# Reading an antibody interface on an archaeal DUF1844 protein

The target, a DUF1844 domain-containing protein from Archaea: MVSLEDILKDDHFKLLAFLITSARGCVDEPHLYGPFRLIDAASRLIDIMKKEGKVTEEILKLQELIEENKNLVMYDEEAFIKFLEDLSKELARIIKSQ

The starting antibody Fv, with its heavy chain (HC) and light chain (LC) each numbered sequentially: VH: QVQLQESGPGLVAPSQSLSITCTVSGFSLLSYSVNWVRQPPGKGLEWLGMIFDEGLEFYNSALKSRLSISKDNSKSQVFLKMNSLHTDDTARYYCARLYKYSFLYWGQGTTLTVSS VL: DIVLTQSPASLSASVGETVTITCRASGNLKYRLAWYQQKQGKSPQLLVYYTDNLADGVPSRFSGSGSGTQYSLKINSLQPEDFGSYYCQHTLMPAGTFGGGTKLEIK

A model of the two together, with the target as the first chain:
């Protein structure tokens, strides 16, 4: 039987909580804070995937791109939007390749 | 209803460190970012920084080397820490929360005096 | 870093007059500009957000306008309670860069 204290420390539960609370905040926060929270969640998910051995070099590169660029949301809206577009293209490339 | 309240030491000597606490109610720190703003006596408003979540803090570039923002979600508290205080750091310190793109919610502020 | 320049720095006016305060930015704000009123000894209070939206409870004699790098706050028919300081703030990222302020005093 899993205790509540153990669940609260679990990485999957922490990501679940982050997603739910971020959705509530996005109602009231600036419009790009939602996309920022979503790609930060993607990076947190890749961390979980690493612990489970479910990553490739290409997936690790996605995380690197996220961590190097996500802070653009605070400095340059056009560059942040471009980054999101480029990230989406990289994901599509990974899905199509071996 | 959304409320923010600052508390701090009031008087601190130069070269020492500051810790100011913002206690919030009516919203969750898990959902919303919190910002810090200061106002020196007789002068304008200066944004200091913000916290989204642990590891997601942003700071005024001019003060970045001296500032640290953290939070305790279970206590509904946000902390502003500032090192190497100068007399120029004398100001009223506010915490504030956004609504849309603007600070609708402000605390009453707490005054810090940096003096020998 | 976007710099905001408010003008005038101070302004004297009589009850019943109409005044305009301006905020000029060093770069395009894309309408992300807010105005605050601060009475002496009090916290700032939001007046206008996203250029021209009045915050709840703000009298209709206040109005905001602008685009690009030029924004204005207009106060029609000044009332005694309108005297105090006014600040613009760009709400690009990060939120929080403020103009230098305009002190509105009774003539």

All structures and binding effects described here come from computed models of the complex, not from measurements.

## Trial 1

What happens with HC Leu98 to Pro and LC Pro94 to Lys? The pair is expected to reduce affinity sharply, so the starting design stays. HC Leu98 lies against target Pro30 and Tyr33, and LC Pro94 against target Met74. The variant cannot be placed reliably; proline may distort the HC loop, or lysine may bring charge into a nonpolar patch.

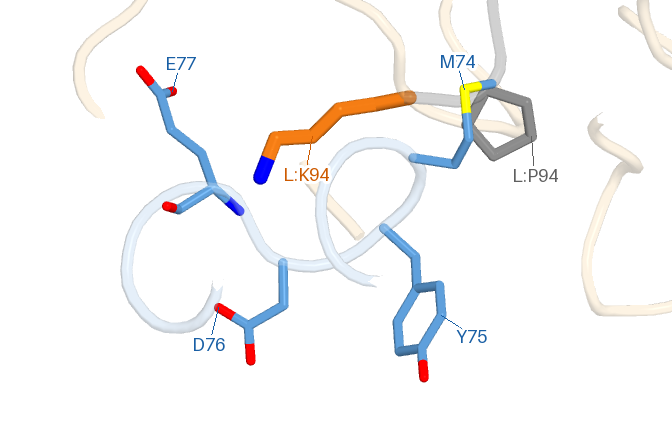
LC Pro94 to Lys near target Met74 and Tyr75, with the old side chain gray, the new one orange and target residues blue. Each close-up shows one of several predicted models, with close polar atoms joined by dashes; the text follows the consensus of the predictions, so the two can differ.

## Trial 2

How do HC Tyr32 to His and HC Lys100 to Ser fare? Together they are expected to enhance affinity, and both are carried forward. The smaller histidine ring keeps a hydrogen bond to target Asp28 and nestles against target Arg24, Gly25 and Glu29. Serine preserves the backbone bond to target Asp28, which also gains a salt bridge from HC Arg97. A closer fit around this aspartate may explain the gain, though neither substitution is tested alone.

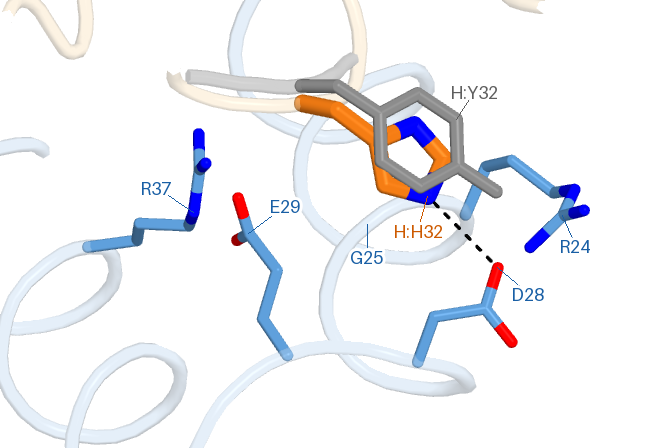
HC Tyr32 to His among target Arg24, Gly25, Asp28 and Glu29.

## Trial 3

What follows from HC Ser33 to Ala with HC Arg97 to Tyr? Compared with the best design so far, this is expected to reduce affinity. Alanine loses serine's hydrogen bonds to target Glu29, while tyrosine replaces the salt bridge to target Asp28 with a hydrogen bond. Both acidic groups seem less well partnered.

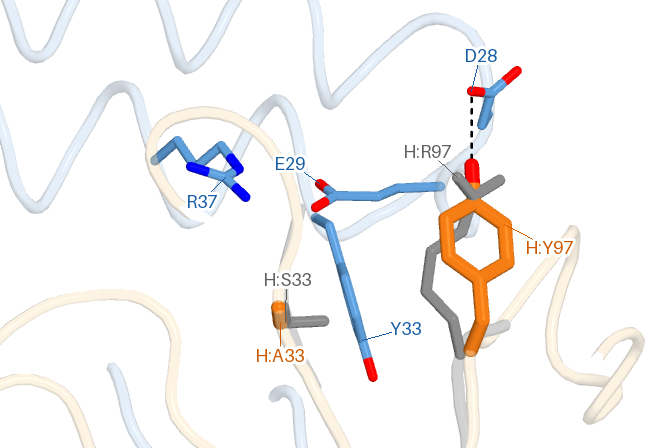
HC Ser33 to Ala and HC Arg97 to Tyr beside target Asp28 and Glu29.

## Trial 4

And HC Ser33 to Asp with HC Leu98 to Val? A large reduction in affinity is expected. No dependable pose emerges, but aspartate would put negative charge beside target Glu29, and the shorter valine may not reach target Pro30 and Tyr33.

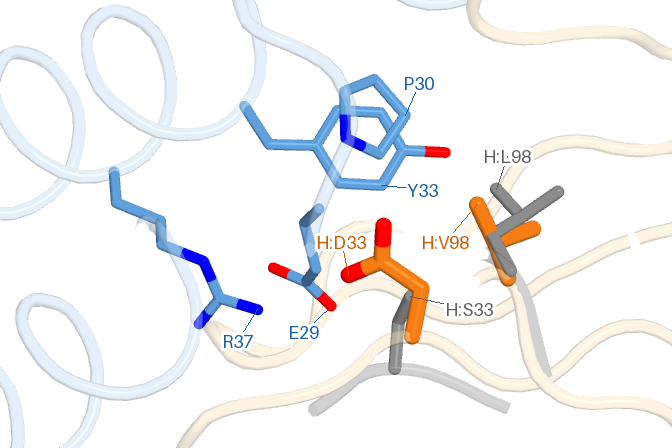
HC Ser33 to Asp and HC Leu98 to Val, overlaid on the earlier pose near target Glu29, Pro30 and Tyr33.

## Trial 5

What do HC Met50 to Phe and HC Phe58 to Trp do? They are expected to reduce affinity greatly. HC Phe50 still touches target Tyr33 and Met74. HC Trp58 keeps target Phe36 and Met74 but loses Asn71 and Tyr75, and HC Leu98 parts from target Tyr33. The bulkier rings may crowd this surface.

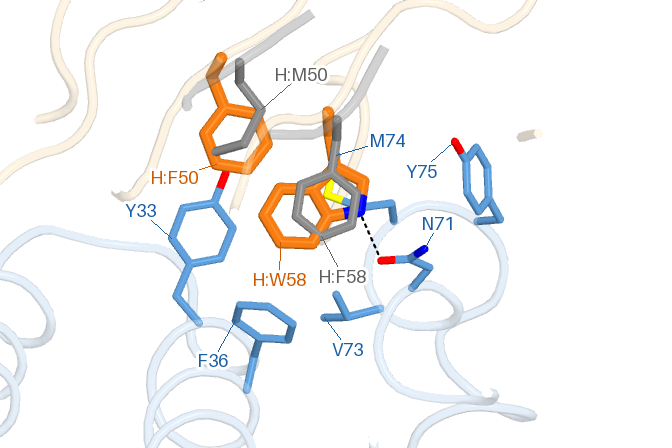
HC Met50 to Phe and HC Phe58 to Trp facing target Tyr33, Phe36 and Met74.

## Trial 6

How about HC Arg97 to Tyr alongside LC Arg32 to His? Expected affinity falls steeply. The arginines form salt bridges with target Asp28 and Glu77 respectively, whereas their replacements only graze the target. Removing positive charges from beside these acids is a plausible cause.

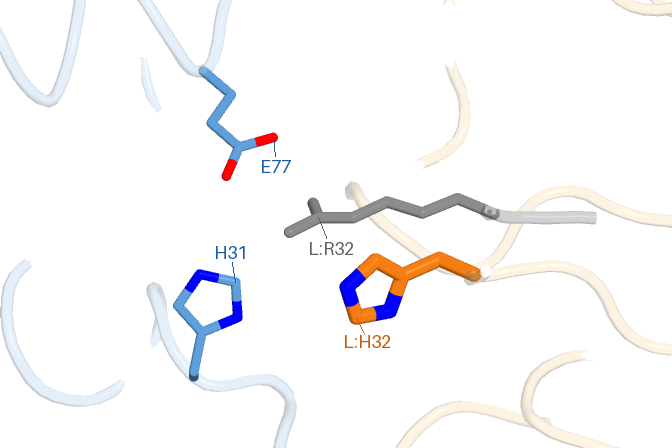
LC Arg32 to His near target His31 and Glu77.

## Trial 7

Where do HC Tyr59 to Glu and LC Pro94 to Asp lead? This combination is expected to reduce affinity substantially. HC Glu59 loses the backbone hydrogen bond to target Tyr75. LC Asp94 retains target Met74 but gives up Pro30 and Tyr33, perhaps because a carboxylate is costly to bury among these largely nonpolar side chains.

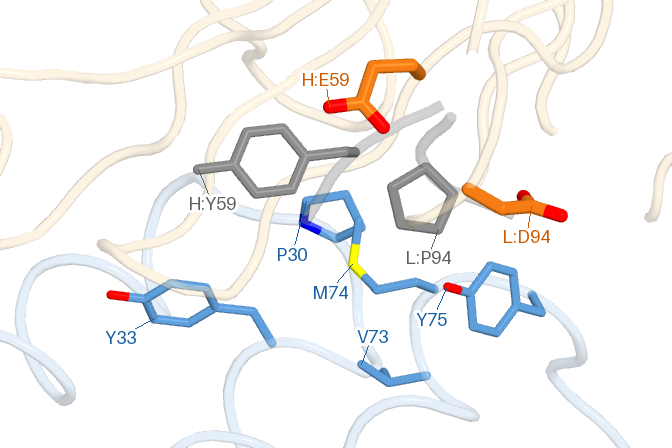
HC Tyr59 to Glu and LC Pro94 to Asp around target Tyr33, Met74 and Tyr75.

## Trial 8

What is the effect of HC Phe58 to Met plus HC Ser100 to His? Affinity is expected to drop far below that of the best design so far. With the pose uncertain, any explanation is tentative. Flexible methionine may poorly replace a ring spanning target Phe36, Asn71, Met74 and Tyr75. HC Ser100 bonds to target Asp28 through its backbone, leaving histidine's role unclear.

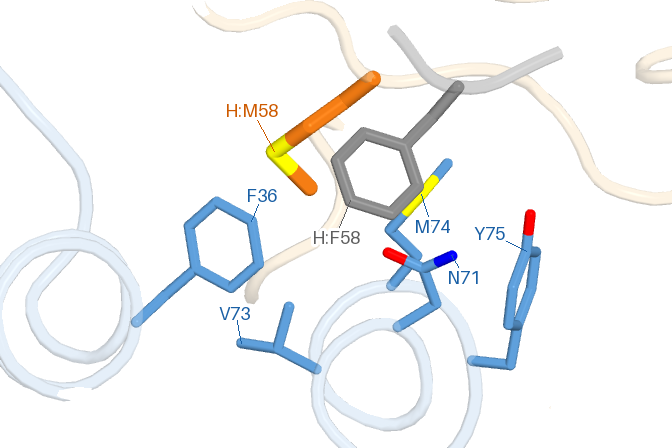
HC Phe58 to Met beside target Phe36, Asn71, Met74 and Tyr75.

## Trial 9

How does the design respond to HC Arg97 to Lys and HC Tyr101 to Ile? The substitutions are expected to reduce affinity severely, and they yield no reliable binding mode. Lysine keeps the charge but may miss arginine's geometry at target Asp28. Isoleucine cannot reproduce tyrosine's side-chain hydrogen bonds to target His31 and Glu77.

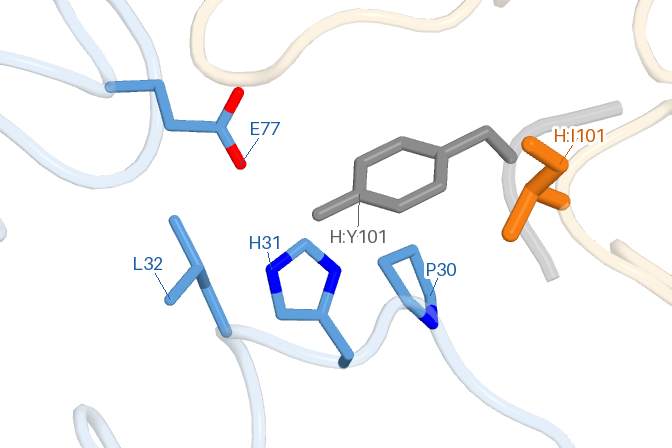
HC Tyr101 to Ile, overlaid on the earlier pose near target Pro30, His31 and Glu77.

## Trial 10

What about HC Phe58 to Leu with HC Tyr101 to Phe? Here too a large loss of affinity is expected, and the placement is uncertain. Leucine offers less flat surface to target Phe36 and Met74. Phenylalanine keeps tyrosine's ring but lacks the hydroxyl for bonding to target His31 and Glu77. Either loss could matter.

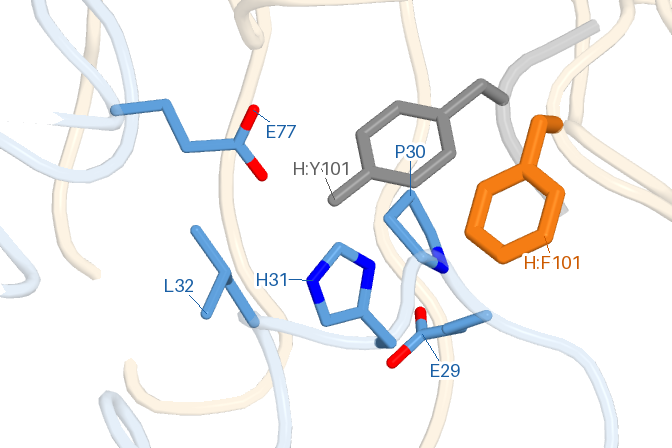
HC Tyr101 to Phe, overlaid on the earlier pose beside target Pro30, His31 and Glu77.

## Trial 11

What comes of HC Leu56 to Thr and HC Phe58 to Met? They are expected to reduce affinity by a wide margin. Both original side chains rest on target Phe36, so a small polar residue and a flexible chain might leave that ring poorly covered. The model gives no trustworthy pose to check this against.

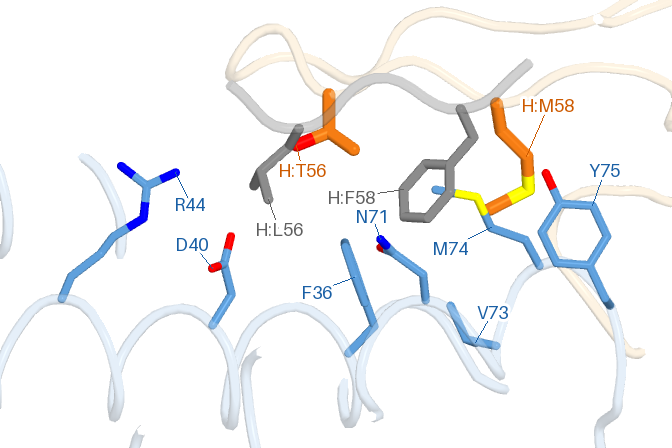
HC Leu56 to Thr and HC Phe58 to Met near target Phe36, Asp40 and Met74.

## Trial 12

How do HC Leu98 to Tyr and LC Pro94 to Ile compare with the best design so far? The pair is expected to enhance affinity, and both are kept. Tyrosine retains target Pro30 and Tyr33 and extends to Glu29. Isoleucine holds target Tyr33 and Met74 and trades Pro30 for Val73. It also makes a backbone hydrogen bond with target Val73, plausibly through the amide hydrogen that proline lacks. Their separate contributions are unknown.

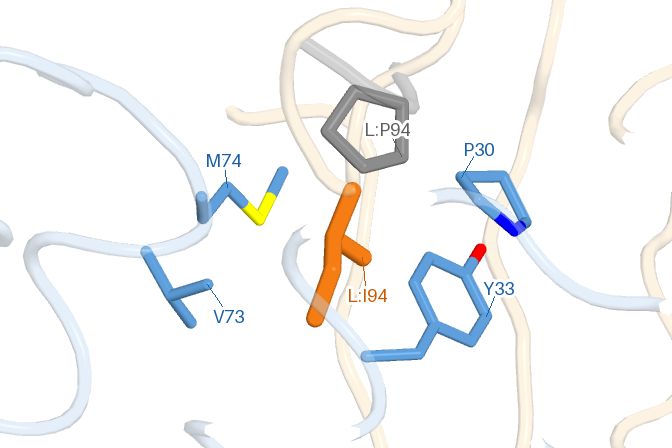
LC Pro94 to Ile among target Pro30, Tyr33, Val73 and Met74.

## Trial 13

What results from HC Glu54 to Asp with LC Met93 to Leu? Much weaker binding is expected. HC Glu54 has no lasting target contact, whereas LC Met93 lies along target Met74 through Glu77. Branched leucine may follow that stretch less well, although the variant's pose is unresolved.

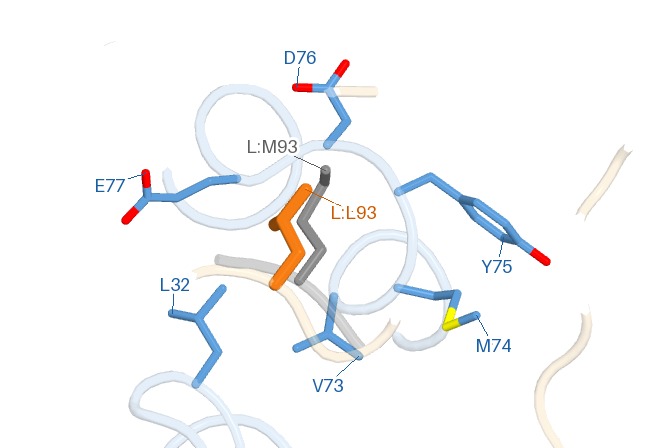
LC Met93 to Leu alongside target Met74, Tyr75, Asp76 and Glu77.

## Trial 14

What if HC Glu54 to Asp comes with LC Arg32 to Tyr instead? This is also expected to reduce affinity greatly. Tyrosine preserves the contacts with target His31, and aspartate gains salt bridges to target Arg37 and Arg44. However, it sits near the like charge of target Asp40, while HC Leu30 and HC Ser31 lose contact with target Thr21. These costs may outweigh the new bridges.

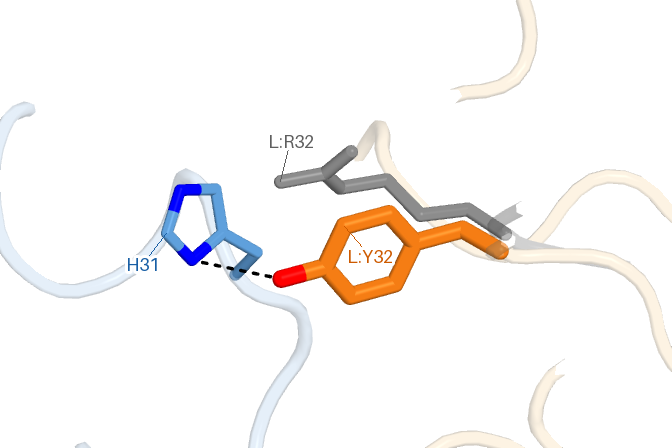
LC Arg32 to Tyr beside target His31.

## Trial 15

How does HC Tyr99 to Arg with LC Arg32 to Tyr turn out? It is expected to reduce affinity. Arginine adds a salt bridge to target Asp28, but LC Tyr32 touches target His31 without a hydrogen bond, and HC Ser31 and HC His32 lose contacts with target Gly25. The aspartate, already paired with HC Arg97, may gain little from another positive partner.

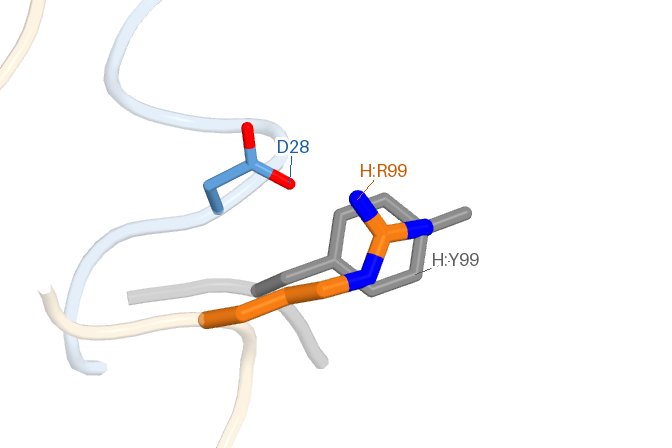
HC Tyr99 to Arg beside target Asp28.

## Trial 16

What do HC Ser31 to Glu and LC Met93 to Leu bring? They are expected to reduce affinity sharply. Glutamate loses serine's contact with target Thr21 and its backbone bond to target Gly25, and neighbouring HC His32 no longer bonds to target Asp28. Leucine gives up target Asp76. The longer glutamate may displace its loop, though the leucine could share responsibility.

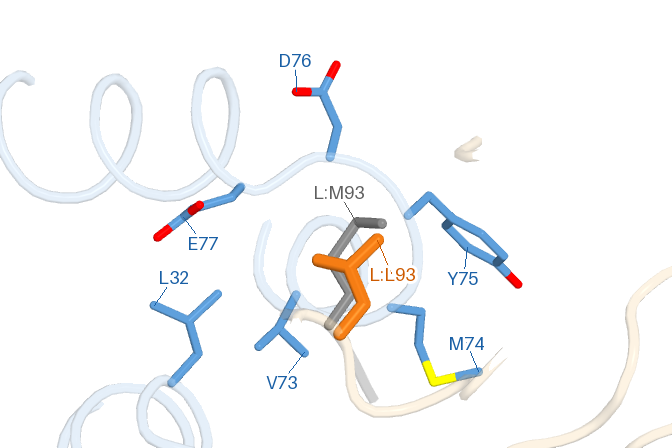
LC Met93 to Leu near target Met74, Tyr75, Asp76 and Glu77.

## The resulting design

The overall best design combines HC Tyr32 to His, HC Lys100 to Ser, HC Leu98 to Tyr and LC Pro94 to Ile. Together these are expected to enhance affinity greatly over the start, with moderate confidence in the modelled interface.

Its sequence: VH: QVQLQESGPGLVAPSQSLSITCTVSGFSLLSHSVNWVRQPPGKGLEWLGMIFDEGLEFYNSALKSRLSISKDNSKSQVFLKMNSLHTDDTARYYCARYYSYSFLYWGQGTTLTVSS VL: DIVLTQSPASLSASVGETVTITCRASGNLKYRLAWYQQKQGKSPQLLVYYTDNLADGVPSRFSGSGSGTQYSLKINSLQPEDFGSYYCQHTLMIAGTFGGGTKLEIK

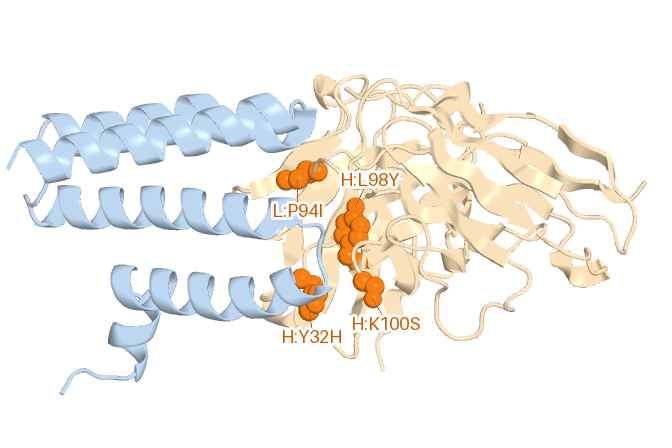
The whole final complex, with the target pale blue, the binder pale orange and side chains that differ from the start as orange spheres.

## What this target wants from a binder

Because substitutions come in pairs, preferences at single positions are inferences.

Around target Asp28 and Glu29, the predictions favor well-placed polar partners: HC His32 and HC Ser33 for hydrogen bonds, HC Arg97 for a salt bridge, and the backbones of HC Ser100 and HC Tyr101. Small HC Ser31 suits the space by target Thr21 and Gly25, while HC Tyr101 and LC Arg32 meet target His31.

Across target Pro30, Tyr33, Phe36, Val73 and Met74, they favor uncharged side chains of matching shape: aromatic HC Phe52, HC Phe58 and HC Tyr98, aliphatic HC Leu56 and LC Ile94, and flexible HC Met50 and LC Met93.

The predictions disfavor variants that put charge at LC position 94, put acids at HC positions 31 or 33, or replace HC Phe58, HC Arg97 or HC Tyr101, even with similar residues. They also argue against adding a salt bridge at the expense of existing packing and hydrogen bonds.